User: The target is a DUF3224 domain-containing protein from Actinomycetes.

Target sequence: MKATGTIEVKSWDEKTWDGRSYKEVEGRKLTEAHVQFGYAGDVSGVGSCRYLMYYGDDVAWTTAIEEITTDEGTLVLRHVGAYRSSVEAVIEIVDGTGKYLNARGAVTVNWAEDGSGTYTLEYEV

Starting minibinder: SPEVERLFEKVRELLKQVKPQYREPFEMLFEAIVDIYKEGEPADKTIYFLNDLIGALEFQIKHQ

Folding the sequences together gives this model.
């Protein structure tokens, strides 16, 4: 099964453990980010995502759990990998409900310069 | 801190259960927490991030 559409960042709140903005701390740091994504198209809903991030010298390492809530059911995604390098995070579908009961697959996102994006879900139920 | 050291051990045990292809990001996060702790980060902050990492590891193991 293949689902496509658009995605946008609705909010991105990222802070160190002590509540400082990640931009207020230079160098290596650990952060937690709470992110809301808007999904439109074949998947229409809101993704709530929580990242644990480590910003090293050249690479940001991450793990995240995202739940997409739609009128047709929910999807649970796992993000694991890195950003800001040649190594990219892998996004996988690991659970679902309703239409997406027992869904397993992969998610690809392509971001444009204006902060908008496109997604492709390739999954089986 | 005895609590920090116990949580380090728990992370090491969980890392062994992560499939090799998924392991590196968790290892890098753990090494960062350890290094920052050794540089003087307070134990309560270290425990916060260790519990967060443990939750992520347990989720990974459940779903892999």
């Amino acid at each position: 099964m293949k689902a496509t559409g658009t995605i946008e960042v609705k909010s991105w709140d990222e802070k160190t453990w002590d509540g400082r903005s990640y931009k207020e701390v230079e160098g290596r740091k650990l952060t937690e980010a709470h992110v809301q994504f808007g999904y439109a198209g074949d998947v229409s809903g809101v993704g709530s995502c929580r990242y644990l991030m480590y910003y090293g010298d050249d690479v940001a390492w991450t793990t995240a759990i995202e739940e997409i809530t739609t009128d047709e059911g929910t999807l649970v995604l796992r993000h694991v990998g890195a950003y800001r390098s040649s190594v990219e995070a892998v996004i996988e579908i690991v659970d679902g409900t309703g239409k997406y009961l027992n869904a397993r697959g992969a998610v690809t996102v392509n971001w444009a310069e204006d902060g908008s994006g496109t997604y492709t879900l390739e999954y089986e139920v | 801190s005895p609590e920090v050291e116990r949580l380090f051990e728990k992370v090491r045990e969980l890392l062994k259960q992560v499939k090799p292809q998924y392991r590196e990001p968790f290892e890098m996060l753990f090494e960062a927490i350890v290094d920052i702790y050794k540089e003087g980060e307070p134990a309560d902050k270290t425990i916060y991030f260790l519990n967060d990492l443990i939750g992520a590891l347990e989720f990974q193991i459940k779903h892999q």

Reply: All structures and outcomes here are computed predictions, not experimental measurements.

User: What does binder Tyr22 to His with Met28 to Val do?

Reply: The pair scores below the starting design, which remains the reference. On helix 2, Tyr22 hydrogen-bonds to target Glu92 and Met28 rests against target Trp61. The variant cannot be placed reliably, so neither substitution can be singled out.

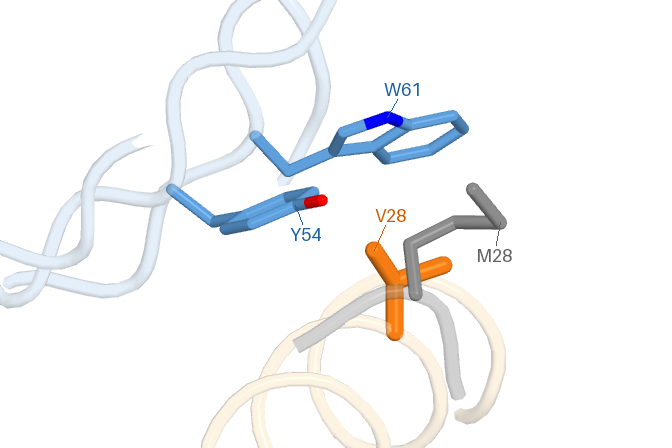
Binder Met28 to Val, with the old side chain gray, the new one orange, and target Tyr54 and Trp61 blue. Each close-up shows one of several predicted models, with close polar atoms joined by dashes; some don't hold up in repeat predictions, and the text doesn't count them.

User: And Ala32 to Leu, on the same helix?

Reply: It is computed to be unfavorable. Ala32 lies against target Tyr54, where leucine may be too bulky, though there is no dependable pose to confirm this.

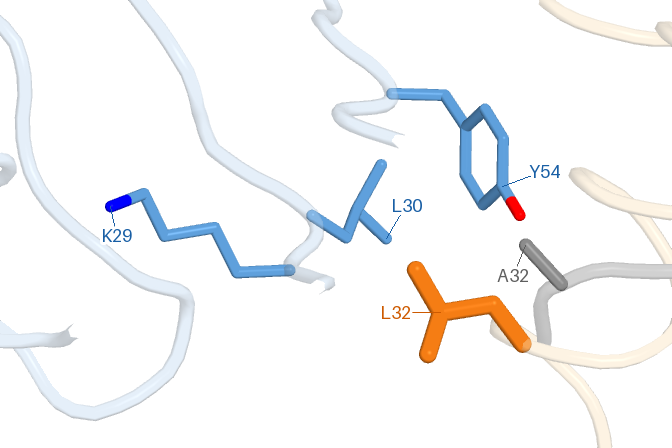
Binder Ala32 to Leu, near target Lys29, Leu30 and Tyr54.

User: What about Asp52 to Leu, on helix 3?

Reply: The modelled interface improves greatly, and this becomes the reference. Aspartate forms a salt bridge with target Arg50 but sits close to the target's negatively charged Glu32. Leucine instead nestles against target Glu32 and Leu52, while binder Thr46 gains contact with target Trp17. Relieving repulsion and adding nonpolar contact probably outweigh the lost bridge.

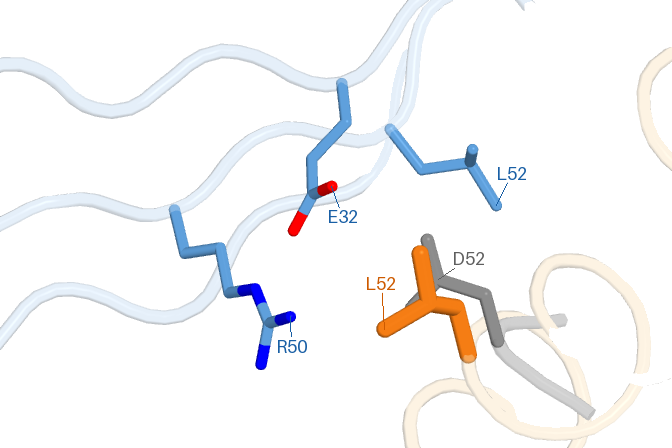
Binder Asp52 to Leu, near target Glu32, Arg50 and Leu52.

User: How does Phe26 to Trp fare, on helix 2?

Reply: It scores below the reference. Both rings meet target Thr63 and Val80, but binder Leu29 loses target Met53, and binder Ile36 and Glu41 lose target Trp17. The larger ring may shift the helix.

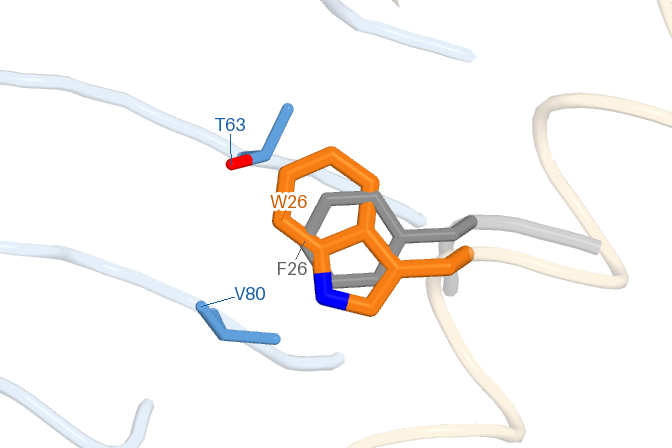
Binder Phe26 to Trp, beside target Thr63 and Val80.

User: What about Ile36 to Trp on helix 2, with Phe49 to Leu on helix 3?

Reply: The modelled interface deteriorates sharply. Phe49 touches target Trp17, Leu30, Thr31 and Leu52, whereas leucine keeps only Trp17. Position 36 trades target Trp17 for Lys29, and binder Glu41 and Thr46 also lose Trp17. Poorer coverage of this nonpolar patch is a plausible cause, but the trial does not separate the substitutions.

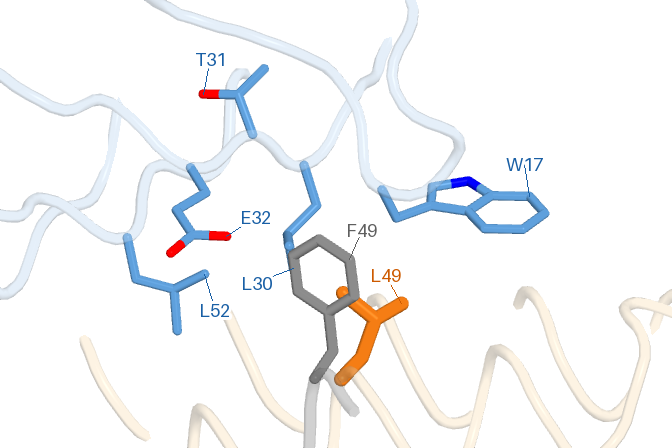
Binder Phe49 to Leu, near target Trp17, Leu30 and Leu52.

User: And Tyr22 to Gln?

Reply: This variant is less likely to bind, by the model. The hydrogen bond to target Glu92 disappears, and glutamine finds no lasting partner. It can form hydrogen bonds, but probably lacks tyrosine's reach and rigidity.

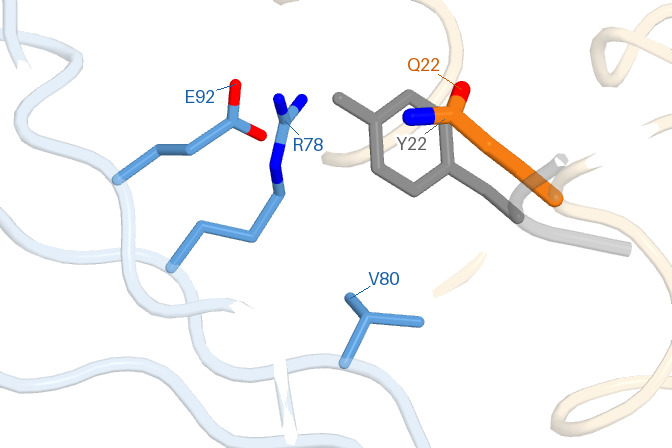
Binder Tyr22 to Gln, near target Arg78, Val80 and Glu92.

User: What happens with Phe59 to Tyr and Gln60 to Val, on helix 3?

Reply: Together they score far below the reference. Phe59 sits among target Ile65, Val76, Arg78 and Val94, and Gln60 hydrogen-bonds to that arginine. Burying a hydroxyl or removing the bond could each be costly, but the variant's placement is too uncertain to tell.

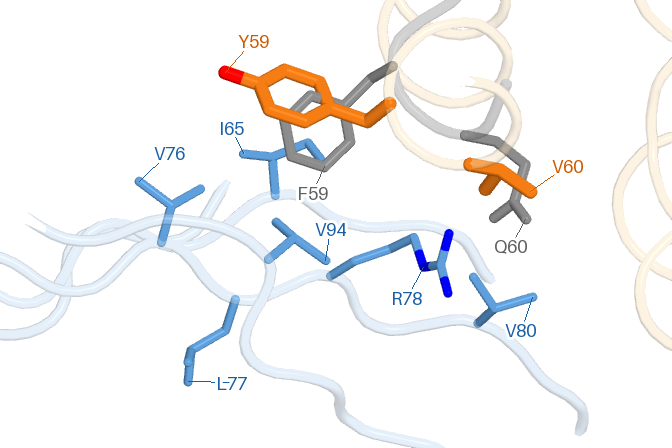
Binder Phe59 to Tyr and Gln60 to Val, near target Ile65, Val76, Arg78 and Val94.

User: And Pro25 to His, on helix 2?

Reply: It is computed to be strongly unfavorable. Histidine keeps proline's contacts with target Trp61, Val80 and Gly81 and adds hydrogen bonds to the target backbone at Thr62 and Gly81. However, binder Glu24 loses Trp61, and binder Leu29 trades target Leu52 and Met53 for Trp61. The new bonds seem to come at the expense of neighboring packing.

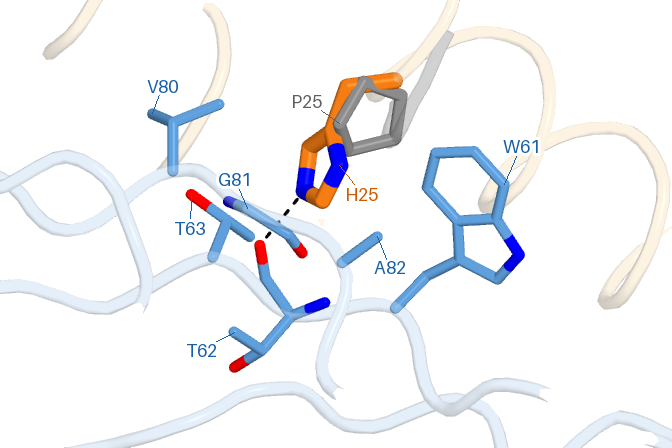
Binder Pro25 to His, near target Trp61, Thr62, Val80 and Gly81.

User: What does Tyr22 to Glu do?

Reply: The modelled interface deteriorates. Glutamate loses the bond to target Glu92 and holds no stable contact. Charge repulsion may contribute, but neutral glutamine also falls short, suggesting that the missing tyrosine is the shared problem.

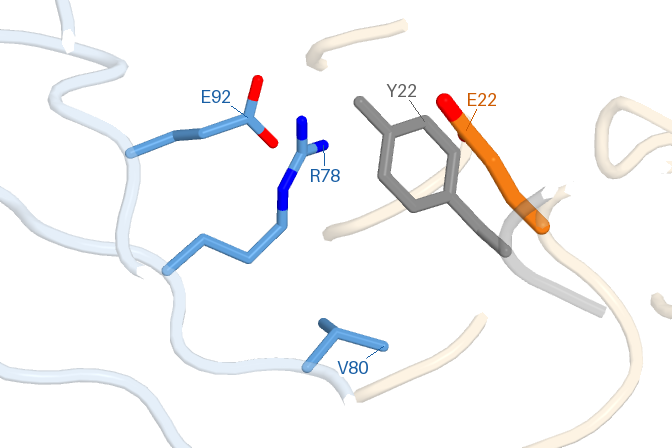
Binder Tyr22 to Glu, near target Arg78, Val80 and Glu92.

User: How about Ala56 to Phe, on helix 3?

Reply: It scores above the reference and is carried forward. Alanine touches only target Thr63, while phenylalanine also reaches target Arg50, Tyr51, Leu52, Ala64 and Ile65. The ring appears to fill unused space over the target's strands.

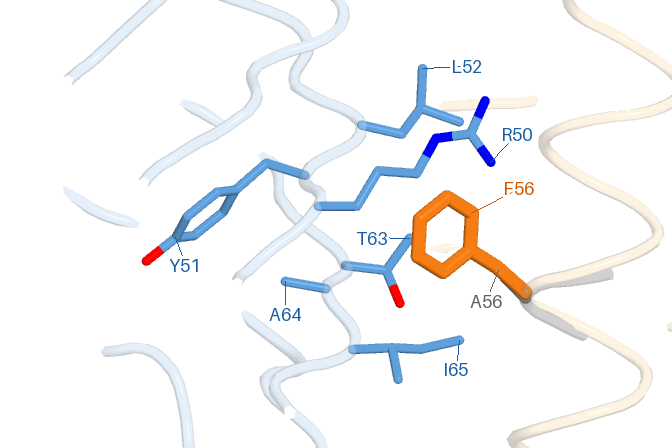
Binder Ala56 to Phe, near target Arg50, Leu52, Thr63 and Ile65.

User: And Ile33 to Thr, on helix 2?

Reply: It scores about level with the reference, which stays. The side chain's contact moves from target Leu30 to Trp17. Elsewhere, binder Met28 gains target Tyr54 while binder Leu53 loses target Leu52, among other shifts that may cancel out.

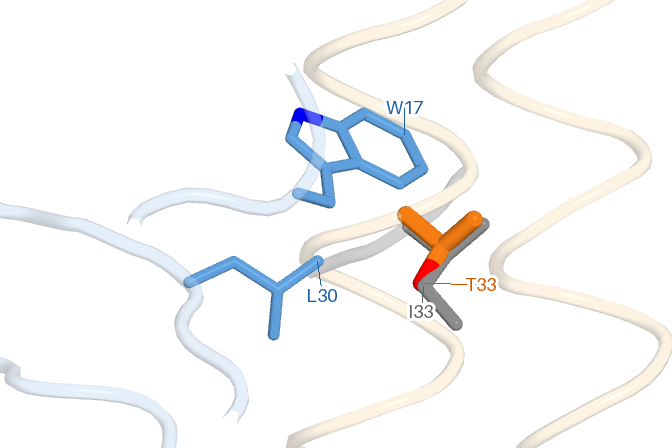
Binder Ile33 to Thr, beside target Trp17 and Leu30.

User: What about Ala32 to Gly, with Glu41 to Met in the loop?

Reply: The pair is computed to be favorable and becomes the reference. Glycine only grazes target Tyr54, where alanine rests against it. Methionine keeps glutamate's contact with target Trp17 and adds Leu30, plausibly suiting that nonpolar patch. Binder Asp35 also gains a salt bridge to target Arg28, though binder Phe56 loses target Arg50 and Tyr51. Neither substitution can be credited alone.

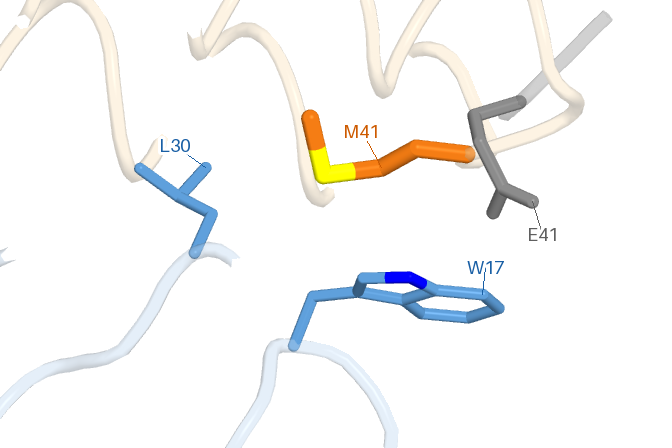
Binder Glu41 to Met, beside target Trp17 and Leu30.

User: How does Gln60 to Trp fare?

Reply: Predicted binding is essentially unchanged, so glutamine stays. Tryptophan still lies against target Arg78, with a hydrogen bond now made through the binder backbone, and also reaches target Val80. That gain may be offset as binder Tyr22 loses its bond to Arg78 and its packing against target Glu92.

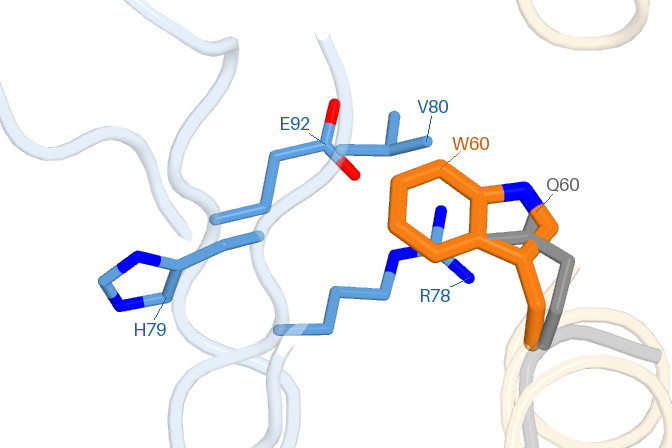
Binder Gln60 to Trp, near target Arg78, Val80 and Glu92.

User: And Phe56 to Leu with Gln60 to Ile?

Reply: By the model, this variant is less likely to bind. Leucine touches the same target residues as the ring, perhaps less fully. Isoleucine stays against target Arg78 but gives up the hydrogen bond. Either change could be responsible.

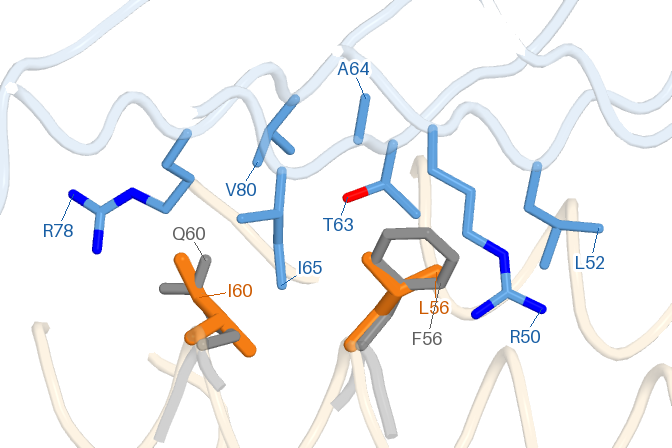
Binder Phe56 to Leu and Gln60 to Ile, near target Leu52, Thr63, Ile65 and Arg78.

User: What about Leu29 to Phe on helix 2, with Phe56 to Ala?

Reply: The modelled interface deteriorates markedly. Position 29 gains target Leu30 but loses Trp61, Thr62 and Thr63, while Ala56 scarcely reaches target Leu52 and Thr63. Undoing the earlier gain at 56 probably contributes, leaving the effect of Phe29 unclear.

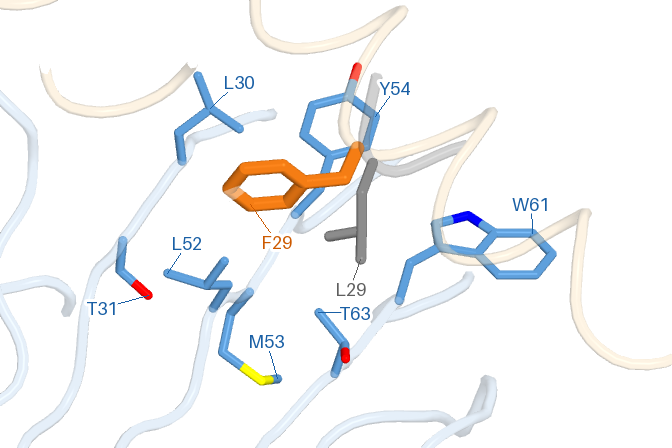
Binder Leu29 to Phe, near target Leu30, Leu52, Tyr54 and Trp61.

User: And Met28 to Gln?

Reply: It scores about the same and is not kept. Both side chains lean on target Trp61, suggesting that this contact tolerates a polar residue of similar length.

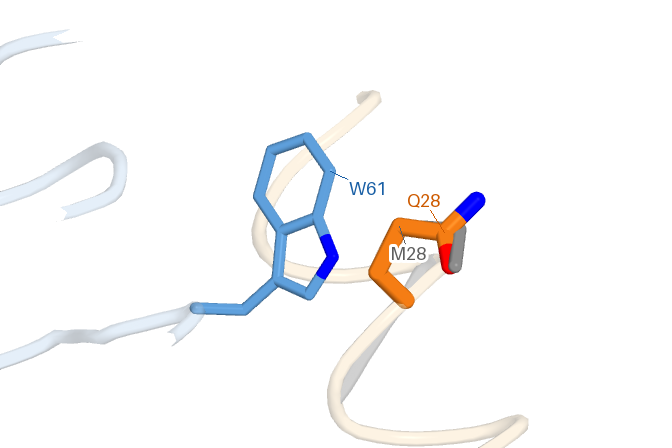
Binder Met28 to Gln, beside target Trp61.

User: What does Ile36 to Lys do?

Reply: The computed effect is neutral, and the reference stands. Isoleucine touches target Tyr54, whereas lysine runs along target Lys29 and Leu30 and hydrogen-bonds to the backbone of target Arg28. Binder Asp35 swaps its salt bridge with Arg28 for a hydrogen bond to Tyr54, so the trade appears even.

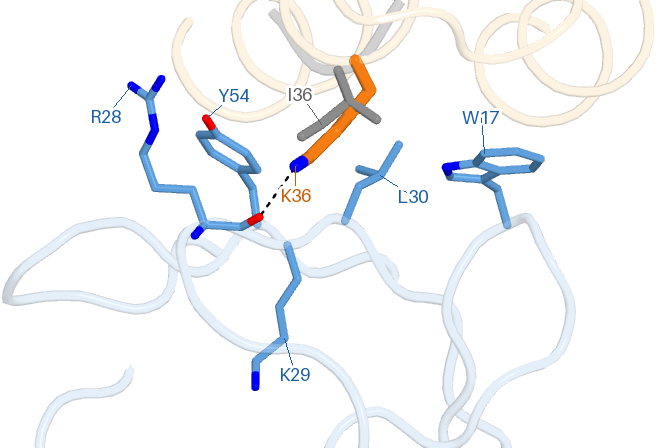
Binder Ile36 to Lys, near target Arg28, Lys29, Leu30 and Tyr54.

User: And Ile36 to Val?

Reply: The variant is about as likely to bind, by the model, so isoleucine remains. The shorter valine only brushes target Trp17, Leu30 and Tyr54, which suggests that isoleucine's contact with Tyr54 adds little.

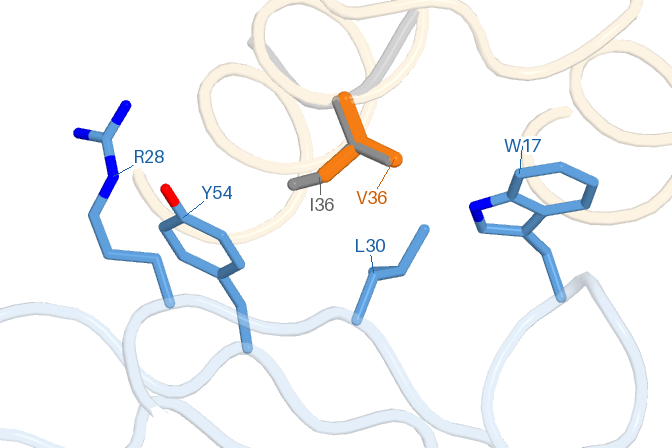
Binder Ile36 to Val, near target Trp17, Leu30 and Tyr54.

User: How about Pro25 to Ile?

Reply: It scores on a par with the reference and is not adopted. Isoleucine keeps the contacts with target Trp61, Val80 and Gly81, although binder Leu29 loses target Tyr54. This site seems to accept an aliphatic side chain more readily than histidine's polar ring.

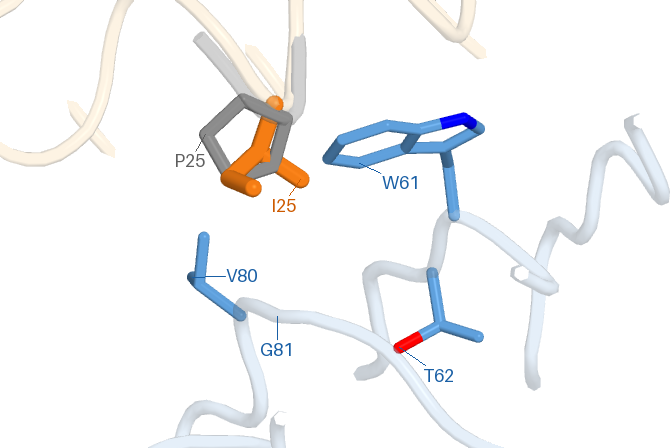
Binder Pro25 to Ile, near target Trp61, Val80 and Gly81.

User: Which design ranks highest overall?

Reply: The one carrying Ala32 to Gly, Glu41 to Met, Asp52 to Leu and Ala56 to Phe. It scores far above the start, and its interface is predicted with confidence.

Final sequence: SPEVERLFEKVRELLKQVKPQYREPFEMLFEGIVDIYKEGMPADKTIYFLNLLIGFLEFQIKHQ

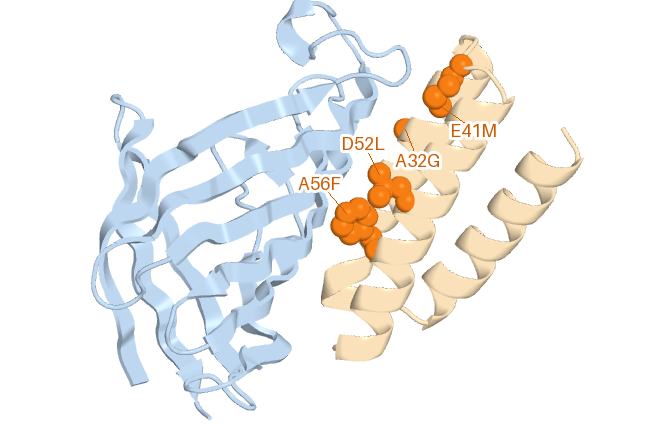
The final complex, with the target pale blue, the binder pale orange and side chains that differ from the start as orange spheres.

User: What does this target want from a binder?

Reply: The predictions favor broad nonpolar coverage of its strands. The clearest preferences are leucine at binder position 52, in place of an acid beside target Glu32, and phenylalanine at 56, over target Leu52, Thr63 and Ile65. They also favor keeping binder Tyr22 to reach target Glu92, Phe26 rather than tryptophan, and proline or isoleucine at 25.

Binder Leu29, Phe49 and Phe59 make extensive nonpolar contacts and appear worth keeping, as does Met41 together with Gly32, though that evidence comes from paired substitutions. Positions 28, 33, 36 and 60 tolerate some variation.

The model disfavors leucine at 32, histidine at 25 and shorter polar residues at 22. Added bulk or hydrogen bonds appear not to pay when they cost the surrounding packing.